# Fitting an antibody to a helix and its neighboring loop

How does an antibody grip a surface where charged and oily side chains sit side by side? The target, a helix-turn-helix domain-containing protein from Eubacteriales, poses this problem: lysine and arginine flank leucine on a helix, and a short loop offers backbone groups for hydrogen bonding. All structures and binding effects here are computed, and none is measured.

Target sequence: MSAHELVKRIRLSLGLSQMAFAQQMHVSFSTISRWENGHAQPNRLAIITLIDLCQKEQTCLELLPDLQVLSGNKSILS

Starting antibody variable domains: VH: QVQLQQSGAEVKKPGESLKISCKGSGYSFTDYWFGWVRQMPGKGLEWMGIIYLEYSIIRYSPSFQGQVTISADKSISTAYMQWSSLKASDTAMYYCARISIEEDPDIEDDYTIGFDIWGQGTMVTVSS VL: DIQMTQSPSTLSASVGDRVTITCRASQSIGRNLAWYQQKPGKAPKLLIYQASTLQSGVPSRFSGSESGTEFTLTISSLQPDDFATYYCQQYNLRSQTFGQGTKLEIK

The two are predicted to dock like this:
């Protein structure tokens, strides 16, 4: 799954606007917009934050393997 | 013309199952939420749940969680609502509506417009 | 949960009158409020979103305003087509609440 689709699906599953999601991710609105349109990729810290958010909200847990592949970190999902 | 077409009126008995539909037409059916709204006879509007059709991402109103199943088939631009066992209290008009969100590039923000396009409604009557 | 208290429940008025319908939120909702018009046997129609923005195709006699948690729909000069039921709605993707409605009747 592409990074931009993965980010968007997580946001939609959380029921958040792009601005509200930016606030939770501690990034700018334009950063979320660039991630979701494919003009930028989330860095490793952002991916860890996405994983933590999915786990905290108990949503999008089926997407955690895709997030780990995107981060290049095989051990996040122990 | 952007339109939402709902399935026809239903007359059912308690305990029967039912699946009603809402089909979008006149545009690319990709990046929208669709909501289901109940209106009991002589009563107001009640939000039931929303679905993002492209990914079948669903959020239910707490009052309706576990009471109905919302689903979609994006290949035919259609959202569904389903009961496994109807009750007389399910007698109501059921609307689907598109939810629009507007981006404001001048302030780098987005906000929800609300239900800007409505289906014609599906009347469901449940009686012995 | 956010409660939306709409008043009055019923309003009698004559063609040409200025009418005001009010919704009060139980807590701050910012500008995340919409107004809808519904005629008998018809689906609701969006009139106003973001508290005060007029939807395309809606006559300019309709307006919305807010002060704190109080929101107002105003019809400046009532027309025969305006006799309907009006609903406010607070909205975000996590939670929505409709007011109980205001039936606007001919006097």
């Amino acid at each position: 799954m592409s990074a931009h689709e993965l980010v968007k699906r997580i946001r939609l599953s959380l029921g958040l606007s792009q601005m509200a999601f930016a606030q939770q991710m501690h990034v700018s609105f334009s950063t979320i917009s660039r991630w979701e349109n494919g003009h930028a990729q989330p860095n490793r810290l952002a991916i860890i934050t996405l994983i933590d958010l999915c786990q905290k909200e108990q949503t999008c847990l089926e997407l955690l393997p895709d997030l780990q592949v995107l981060s290049g970190n095989k051990s996040i999902l122990s | 013309q952007v339109q939402l077409q709902q399935s026809g009126a239903e007359v059912k008995k308690p305990g029967e199952s039912l699946k009603i539909s809402c089909k979008g037409s006149g545009y690319s059916f990709t990046d929208y939420w669709f909501g289901w709204v109940r209106q009991m006879p002589g009563k107001g509007l009640e939000w039931m749940g929303i679905i993002y059709l492209e990914y079948s991402i669903i959020r239910y109103s707490p009052s309706f969680q576990g009471q109905v199943t919302i689903s979609a088939d994006k290949s035919i631009s259609t959202a569904y609502m389903q009961w496994s066992s109807l009750k007389a209290s399910d007698t109501a008009m059921y609307y689907c509506a598109r939810i629009s969100i507007e981006e404001d590039p001048d302030i780098e923000d987005d906000y929800t417009i609300g239900f800007d396009i409505w289906g014609q409604g599906t009347m469901v009557t449940v009686s012995s | 949960d956010i409660q939306m208290t709409q008043s009055p429940s019923t309003l009698s008025a004559s063609v040409g009158d200025r009418v005001t319908i009010t919704c009060r939120a139980s807590q701050s909702i910012g500008r995340n409020l919409a107004w809808y018009q519904q005629k008998p046997g018809k689906a609701p129609k969006l009139l106003i979103y973001q508290a005060s923005t007029l939807q395309s195709g809606v006559p300019s006699r309709f307006s919305g305003s807010e002060s704190g948690t109080e929101f107002t729909l105003t019809i400046s000069s009532l027309q025969p087509d305006d006799f309907a039921t009006y609903y406010c709605q607070q909205y975000n993707l996590r939670s929505q609440t409709f007011g109980q409605g205001t039936k606007l009747e001919i006097k």

Numbering runs sequentially along each chain, without an antibody numbering scheme. Initially, heavy CDR-H1 and CDR-H2 cover the helix around target Lys8 and Leu12, light CDR-L3 meets the loop at target Gly15, and heavy CDR-H3 reaches target Gln18, Met19 and Phe29. Each variant is made from the incumbent, the best design so far, and compared with it.

## The binding loops across the site

What happens with heavy Glu108Gln + light Leu93Gly? The pair is predicted to be harmful. Heavy Glu108 in CDR-H3 rests against target Phe29, and light Leu93 against target Gly15, but the variant cannot be placed reliably. Losing either a charge or a side chain could be responsible.

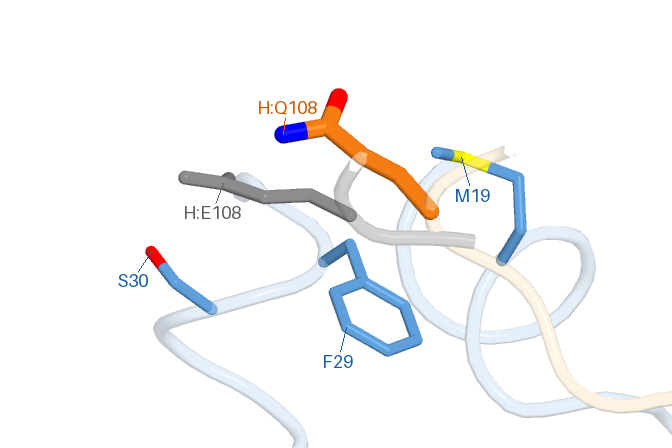
Heavy Glu108Gln near target Met19, Phe29 and Ser30, with the old side chain gray, the new one orange and target residues blue. Throughout, dashed lines are the polar contacts of just the one model drawn; the text counts only contacts that most of the models share.

How does heavy Tyr52Ile + Asp109Ser fare? It is predicted to bind far worse, and its position becomes uncertain. Heavy Tyr52 in CDR-H2 hydrogen-bonds to target Lys8 and lies against target Leu12, while heavy Asp109 in CDR-H3 touches target Met19. Isoleucine cannot make that hydrogen bond, though either mutation may contribute.

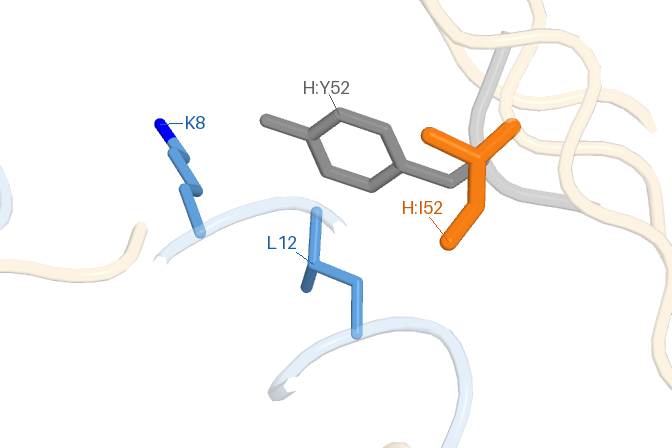
Heavy Tyr52Ile beside target Lys8 and Leu12.

Does heavy Ile107Leu matter? It is predicted to be harmless, and the incumbent stays. Neither isomer at this CDR-H3 position touches the target consistently.

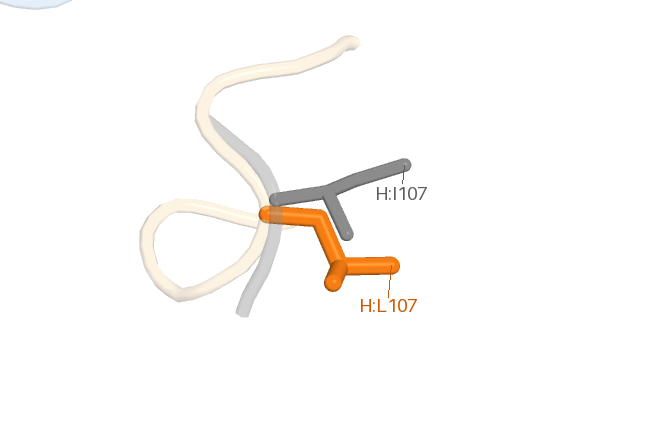
Heavy Ile107Leu, with no target residue near enough to draw.

## CDR-H2 and the helix

What does heavy Tyr55Arg do? Predicted affinity decreases sharply. The tyrosine lies across target Glu5, Arg9 and Leu12, whereas the arginine variant has no dependable placement. Arginine probably covers the leucine less well than a ring and brings positive charge near target Lys8 and Arg9.

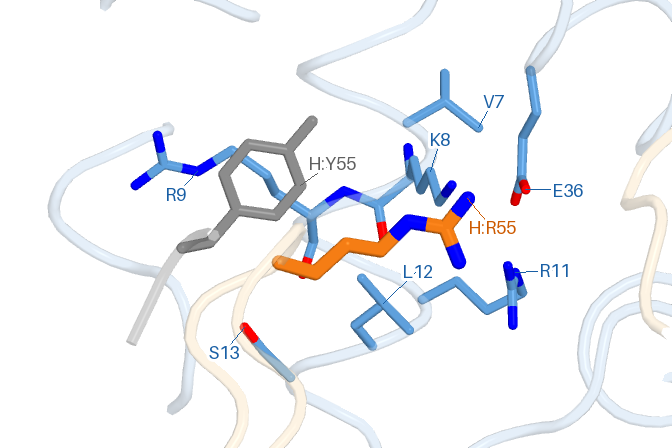
Heavy Tyr55Arg laid onto the earlier design's pose, with target Lys8, Arg9, Arg11 and Leu12 among the residues drawn.

And heavy Tyr55Arg + Glu103Asp? This variant is far inferior by the score, again without a trustworthy pose. Heavy Glu103 in CDR-H3 only grazes target Gln18, and the arginine alone is enough to produce a large loss.

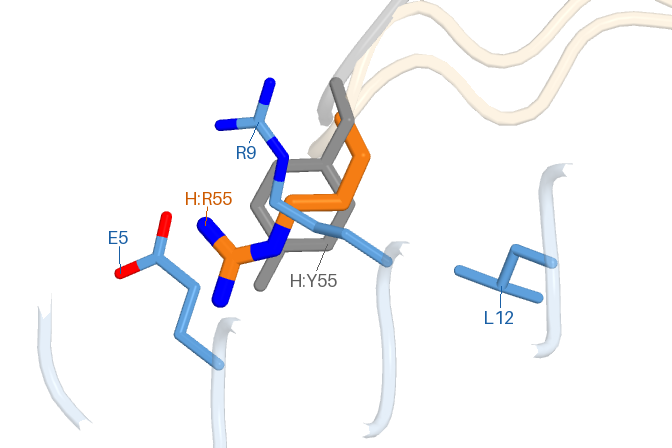
Heavy Tyr55Arg laid onto the earlier design's pose, beside target Glu5, Arg9 and Leu12.

What about heavy Tyr55Phe + Ile107Leu? Predicted affinity is essentially unchanged, so neither mutation is kept. Phenylalanine preserves the ring's contacts and adds target Lys8, while heavy Leu107 stays clear of the target. The hydroxyl at heavy 55 appears dispensable.

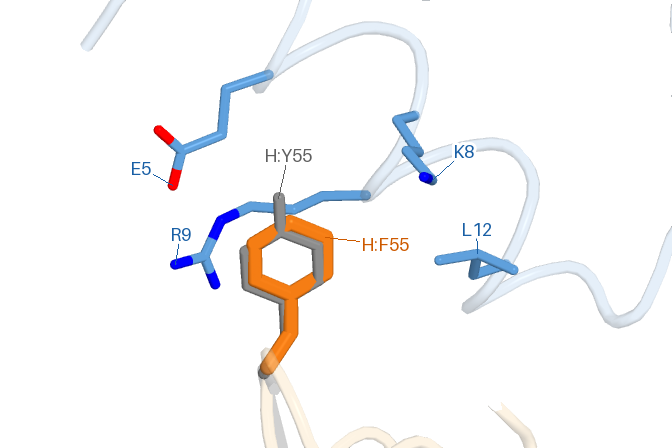
Heavy Tyr55Phe against target Glu5, Lys8, Arg9 and Leu12.

## CDR-L3 and the heavy chain's contacts

How does the model treat heavy Thr112Glu + light Leu93Arg? The variant is predicted to bind better and becomes the incumbent, carrying both mutations forward. Heavy 112 in CDR-H3 makes no consistent contact before or after. Light Arg93 keeps the contact with target Gly15 and adds target Ser17, despite sitting near the like charge of target Arg11.

Elsewhere, heavy Glu103 gains hydrogen bonds to target Gln18 and Ser33, and heavy Asp109 to target Ser17, while some CDR-H2 packing is lost. The polar network may explain the gain, but neither mutation can be credited alone.

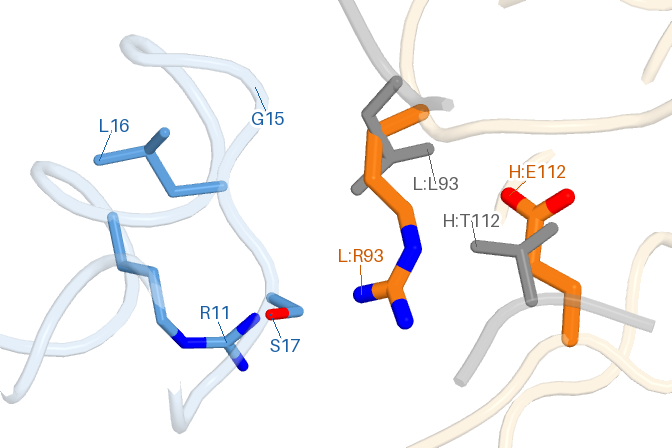
Light Leu93Arg and heavy Thr112Glu, shown with target Arg11, Gly15, Leu16 and Ser17.

Where does heavy Asp31Lys + Glu103Gly lead? It is far less likely to bind, by the model. Heavy Asp31 in CDR-H1 loses its salt bridge with target Lys8, which a lysine would tend to repel. Glycine at heavy 103 gives up the bonds to target Gln18 and Ser33. Either loss could matter.

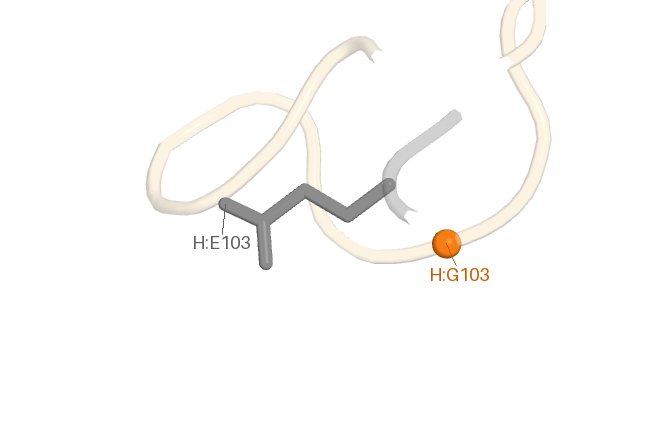
Heavy Glu103Gly, with the old binder laid onto the new pose and no target residue close enough to draw.

What follows from heavy Trp33Val + Glu103Asn? The combination is predicted to be very harmful. Heavy Trp33 in CDR-H1 covers target Leu12, which the smaller valine no longer reaches. Heavy Asn103 still bonds to target Gln18 but misses target Ser33. Both replacements may be too short, and a new salt bridge from heavy Glu54 to target Lys8 does not compensate.

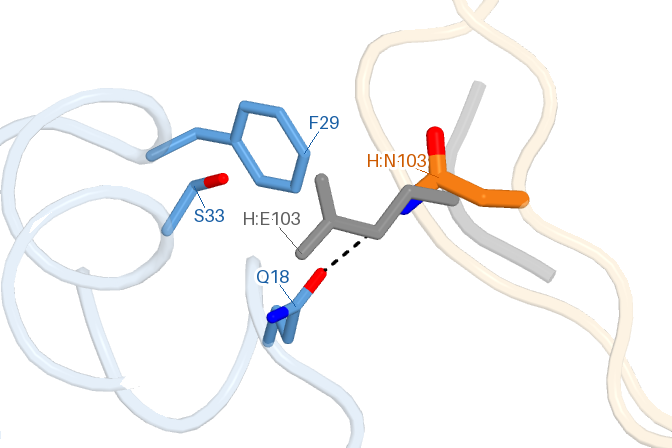
Heavy Glu103Asn near target Gln18, Phe29 and Ser33.

## CDR-H3 and its neighbors

How does heavy Tyr55Phe + Asp109Asn compare? It is inferior by the score. The phenylalanine adds target Glu5 and Lys8 to the ring's contacts. Heavy Asn109 still touches target Met19 but loses aspartate's hydrogen bonds to target Ser17 and the Met19 backbone, making it the likelier cause.

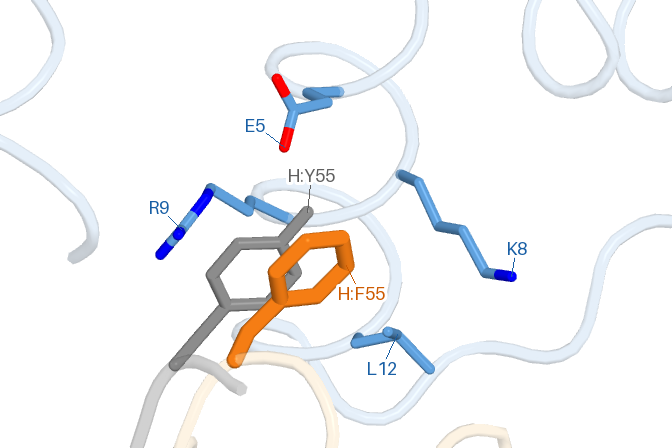
Heavy Tyr55Phe alongside target Glu5, Lys8, Arg9 and Leu12.

What does heavy Asp109Ser do alone? Predicted affinity decreases. Serine only brushes target Met19 and Phe29, without aspartate's hydrogen bonds. Heavy Glu103 also loses its bonds, and heavy Asp110 its salt bridge with target Arg11, suggesting that heavy Asp109 helps position the surrounding loop.

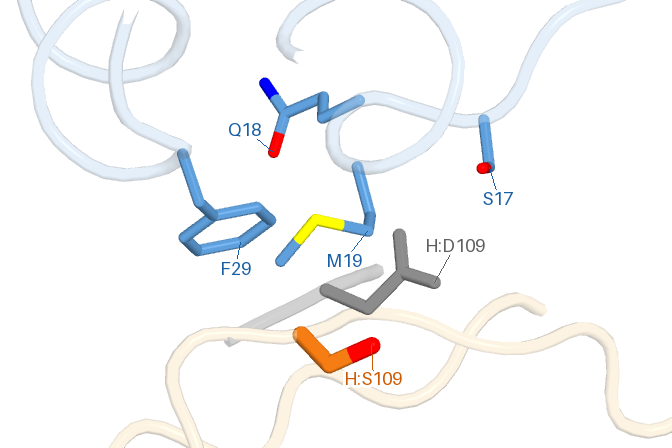
Heavy Asp109Ser near target Ser17, Gln18, Met19 and Phe29.

What becomes of heavy Asp31Ser + Asp110Ile? It is predicted to bind much worse and has no reliable pose. The mutations remove the acids paired with target Lys8 and Arg11, respectively. Isoleucine also lacks the carboxylate that presumably bonds heavy Asp110 to the target Gln18 backbone. Their separate costs are unknown.

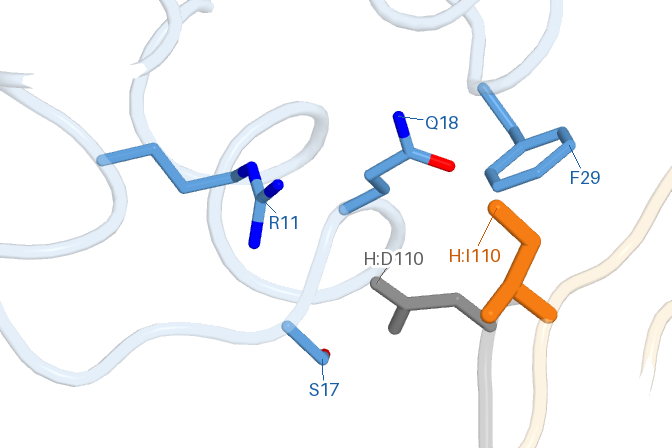
Heavy Asp110Ile near target Arg11, Ser17, Gln18 and Phe29.

How about heavy Asp109Asn by itself? It is less likely to bind, by the model. Contact with target Met19 survives, but the hydrogen bonds from heavy 109 and Glu103 disappear. Asparagine has nearly aspartate's shape, so the charged carboxylate, a stronger hydrogen-bond acceptor, seems to matter.

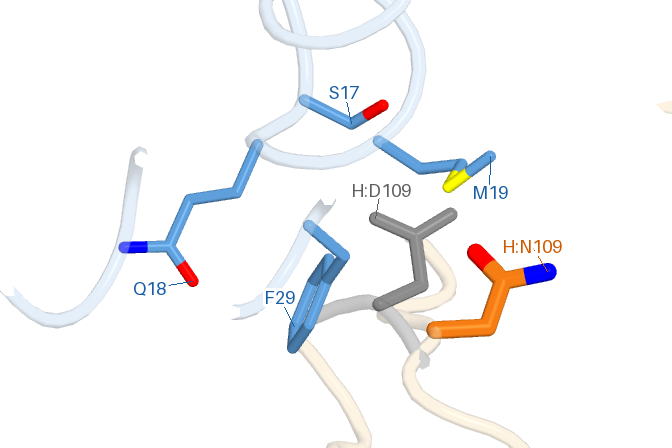
Heavy Asp109Asn beside target Ser17, Gln18, Met19 and Phe29.

What is the effect of heavy Glu108Pro + light Arg93Leu? The pair is predicted to be harmful. Proline leaves target Phe29 and only skims target Met19 and Gln23, while the restored leucine keeps target Gly15 but loses Ser17. Heavy Glu103 and Asp109 lose hydrogen bonds too. Either the reversion or proline's backbone constraint could be the cause.

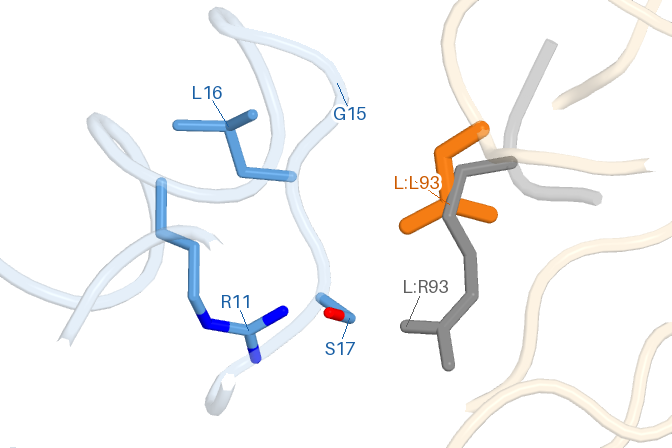
Light Arg93Leu near target Arg11, Gly15, Leu16 and Ser17.

What happens with heavy Asp109Glu? It is predicted to bind worse. Glutamate keeps the charge, yet loses the bonds to target Ser17 and Met19 and merely grazes target Phe29. Together with the serine and asparagine results, this suggests that the position needs both aspartate's charge and its length.

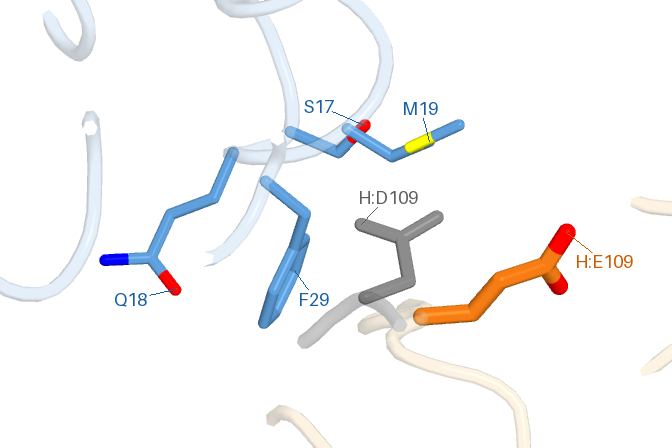
Heavy Asp109Glu near target Ser17, Gln18, Met19 and Phe29.

Does heavy Asp104Ile change anything? Predicted affinity decreases. The aspartate has only a fleeting contact with target Phe29, and isoleucine has no steady one, so direct contacts explain little. Neighboring heavy Glu103 loses its bonds to target Gln18 and Ser33, which may reflect an altered loop shape.

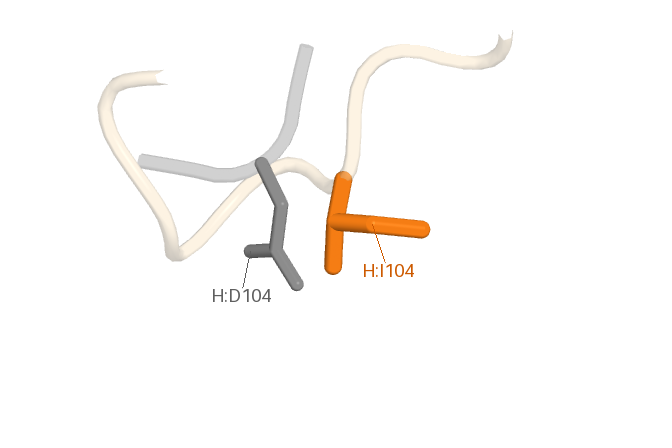
Heavy Asp104Ile, with the old binder laid onto the new pose and no target residue within drawing range.

## The aromatic contact on the helix

How does heavy Tyr55Phe fare alone? It is superior by the score and becomes the incumbent. Where tyrosine touches target Arg9 and Leu12, phenylalanine also reaches target Glu5 and Lys8, and heavy Asp109 gains a bond to the target Gln18 backbone. Without its hydroxyl, the ring may sit more snugly along these side chains. The mutation made no difference alongside heavy Ile107Leu in the starting antibody, so its benefit seems to depend on context.

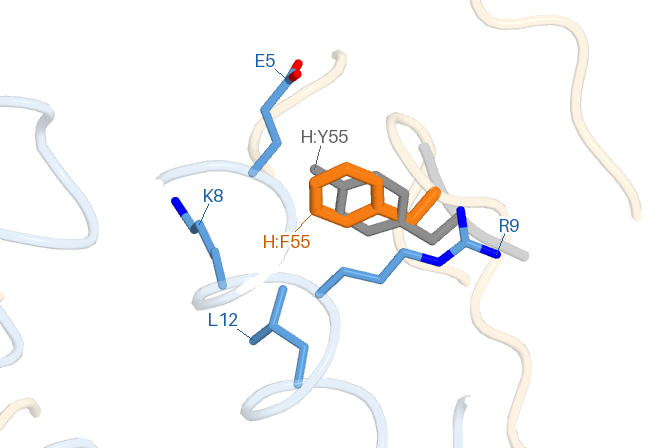
Heavy Tyr55Phe against target Glu5, Lys8, Arg9 and Leu12.

## The whole interface

The best design carries heavy Tyr55Phe + heavy Thr112Glu + light Leu93Arg. It is predicted to bind far better than the starting antibody, and its modelled interface is moderately confident.

Final sequence: VH: QVQLQQSGAEVKKPGESLKISCKGSGYSFTDYWFGWVRQMPGKGLEWMGIIYLEFSIIRYSPSFQGQVTISADKSISTAYMQWSSLKASDTAMYYCARISIEEDPDIEDDYEIGFDIWGQGTMVTVSS VL: DIQMTQSPSTLSASVGDRVTITCRASQSIGRNLAWYQQKPGKAPKLLIYQASTLQSGVPSRFSGSESGTEFTLTISSLQPDDFATYYCQQYNRRSQTFGQGTKLEIK

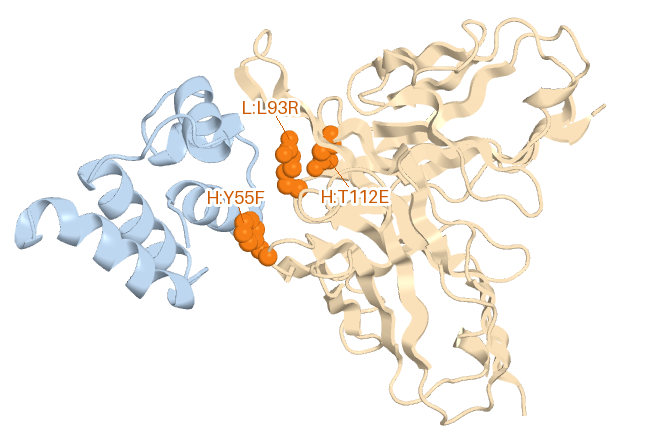
The final complex, with the target pale blue, the binder pale orange and side chains that differ from the start as orange spheres.

On the helix, the predictions favor aromatic cover for target Leu12, supplied by heavy Trp33, Tyr52 and Phe55, with heavy Tyr52 also bonding to target Lys8. At the loop, they favor light Arg93 against target Gly15 and Ser17, though its benefit is only seen together with heavy Glu112. Heavy Arg59 and light Arg94 hold the nearby target backbone but are never varied.

In CDR-H3, the predictions favor precisely placed acids: heavy Asp109 for target Ser17 and the Gln18 and Met19 backbone, heavy Asp110 for target Arg11, and heavy Glu103 for target Gln18 and Ser33. The evidence is firmest for heavy Asp109, since the other two change only in pairs. The predictions argue against arginine at heavy 55, against serine, asparagine or glutamate at heavy 109, and against isoleucine at heavy 104. More tentatively, they disfavor shrinking the aromatics around target Leu12 or removing the acids near the target's positive charges.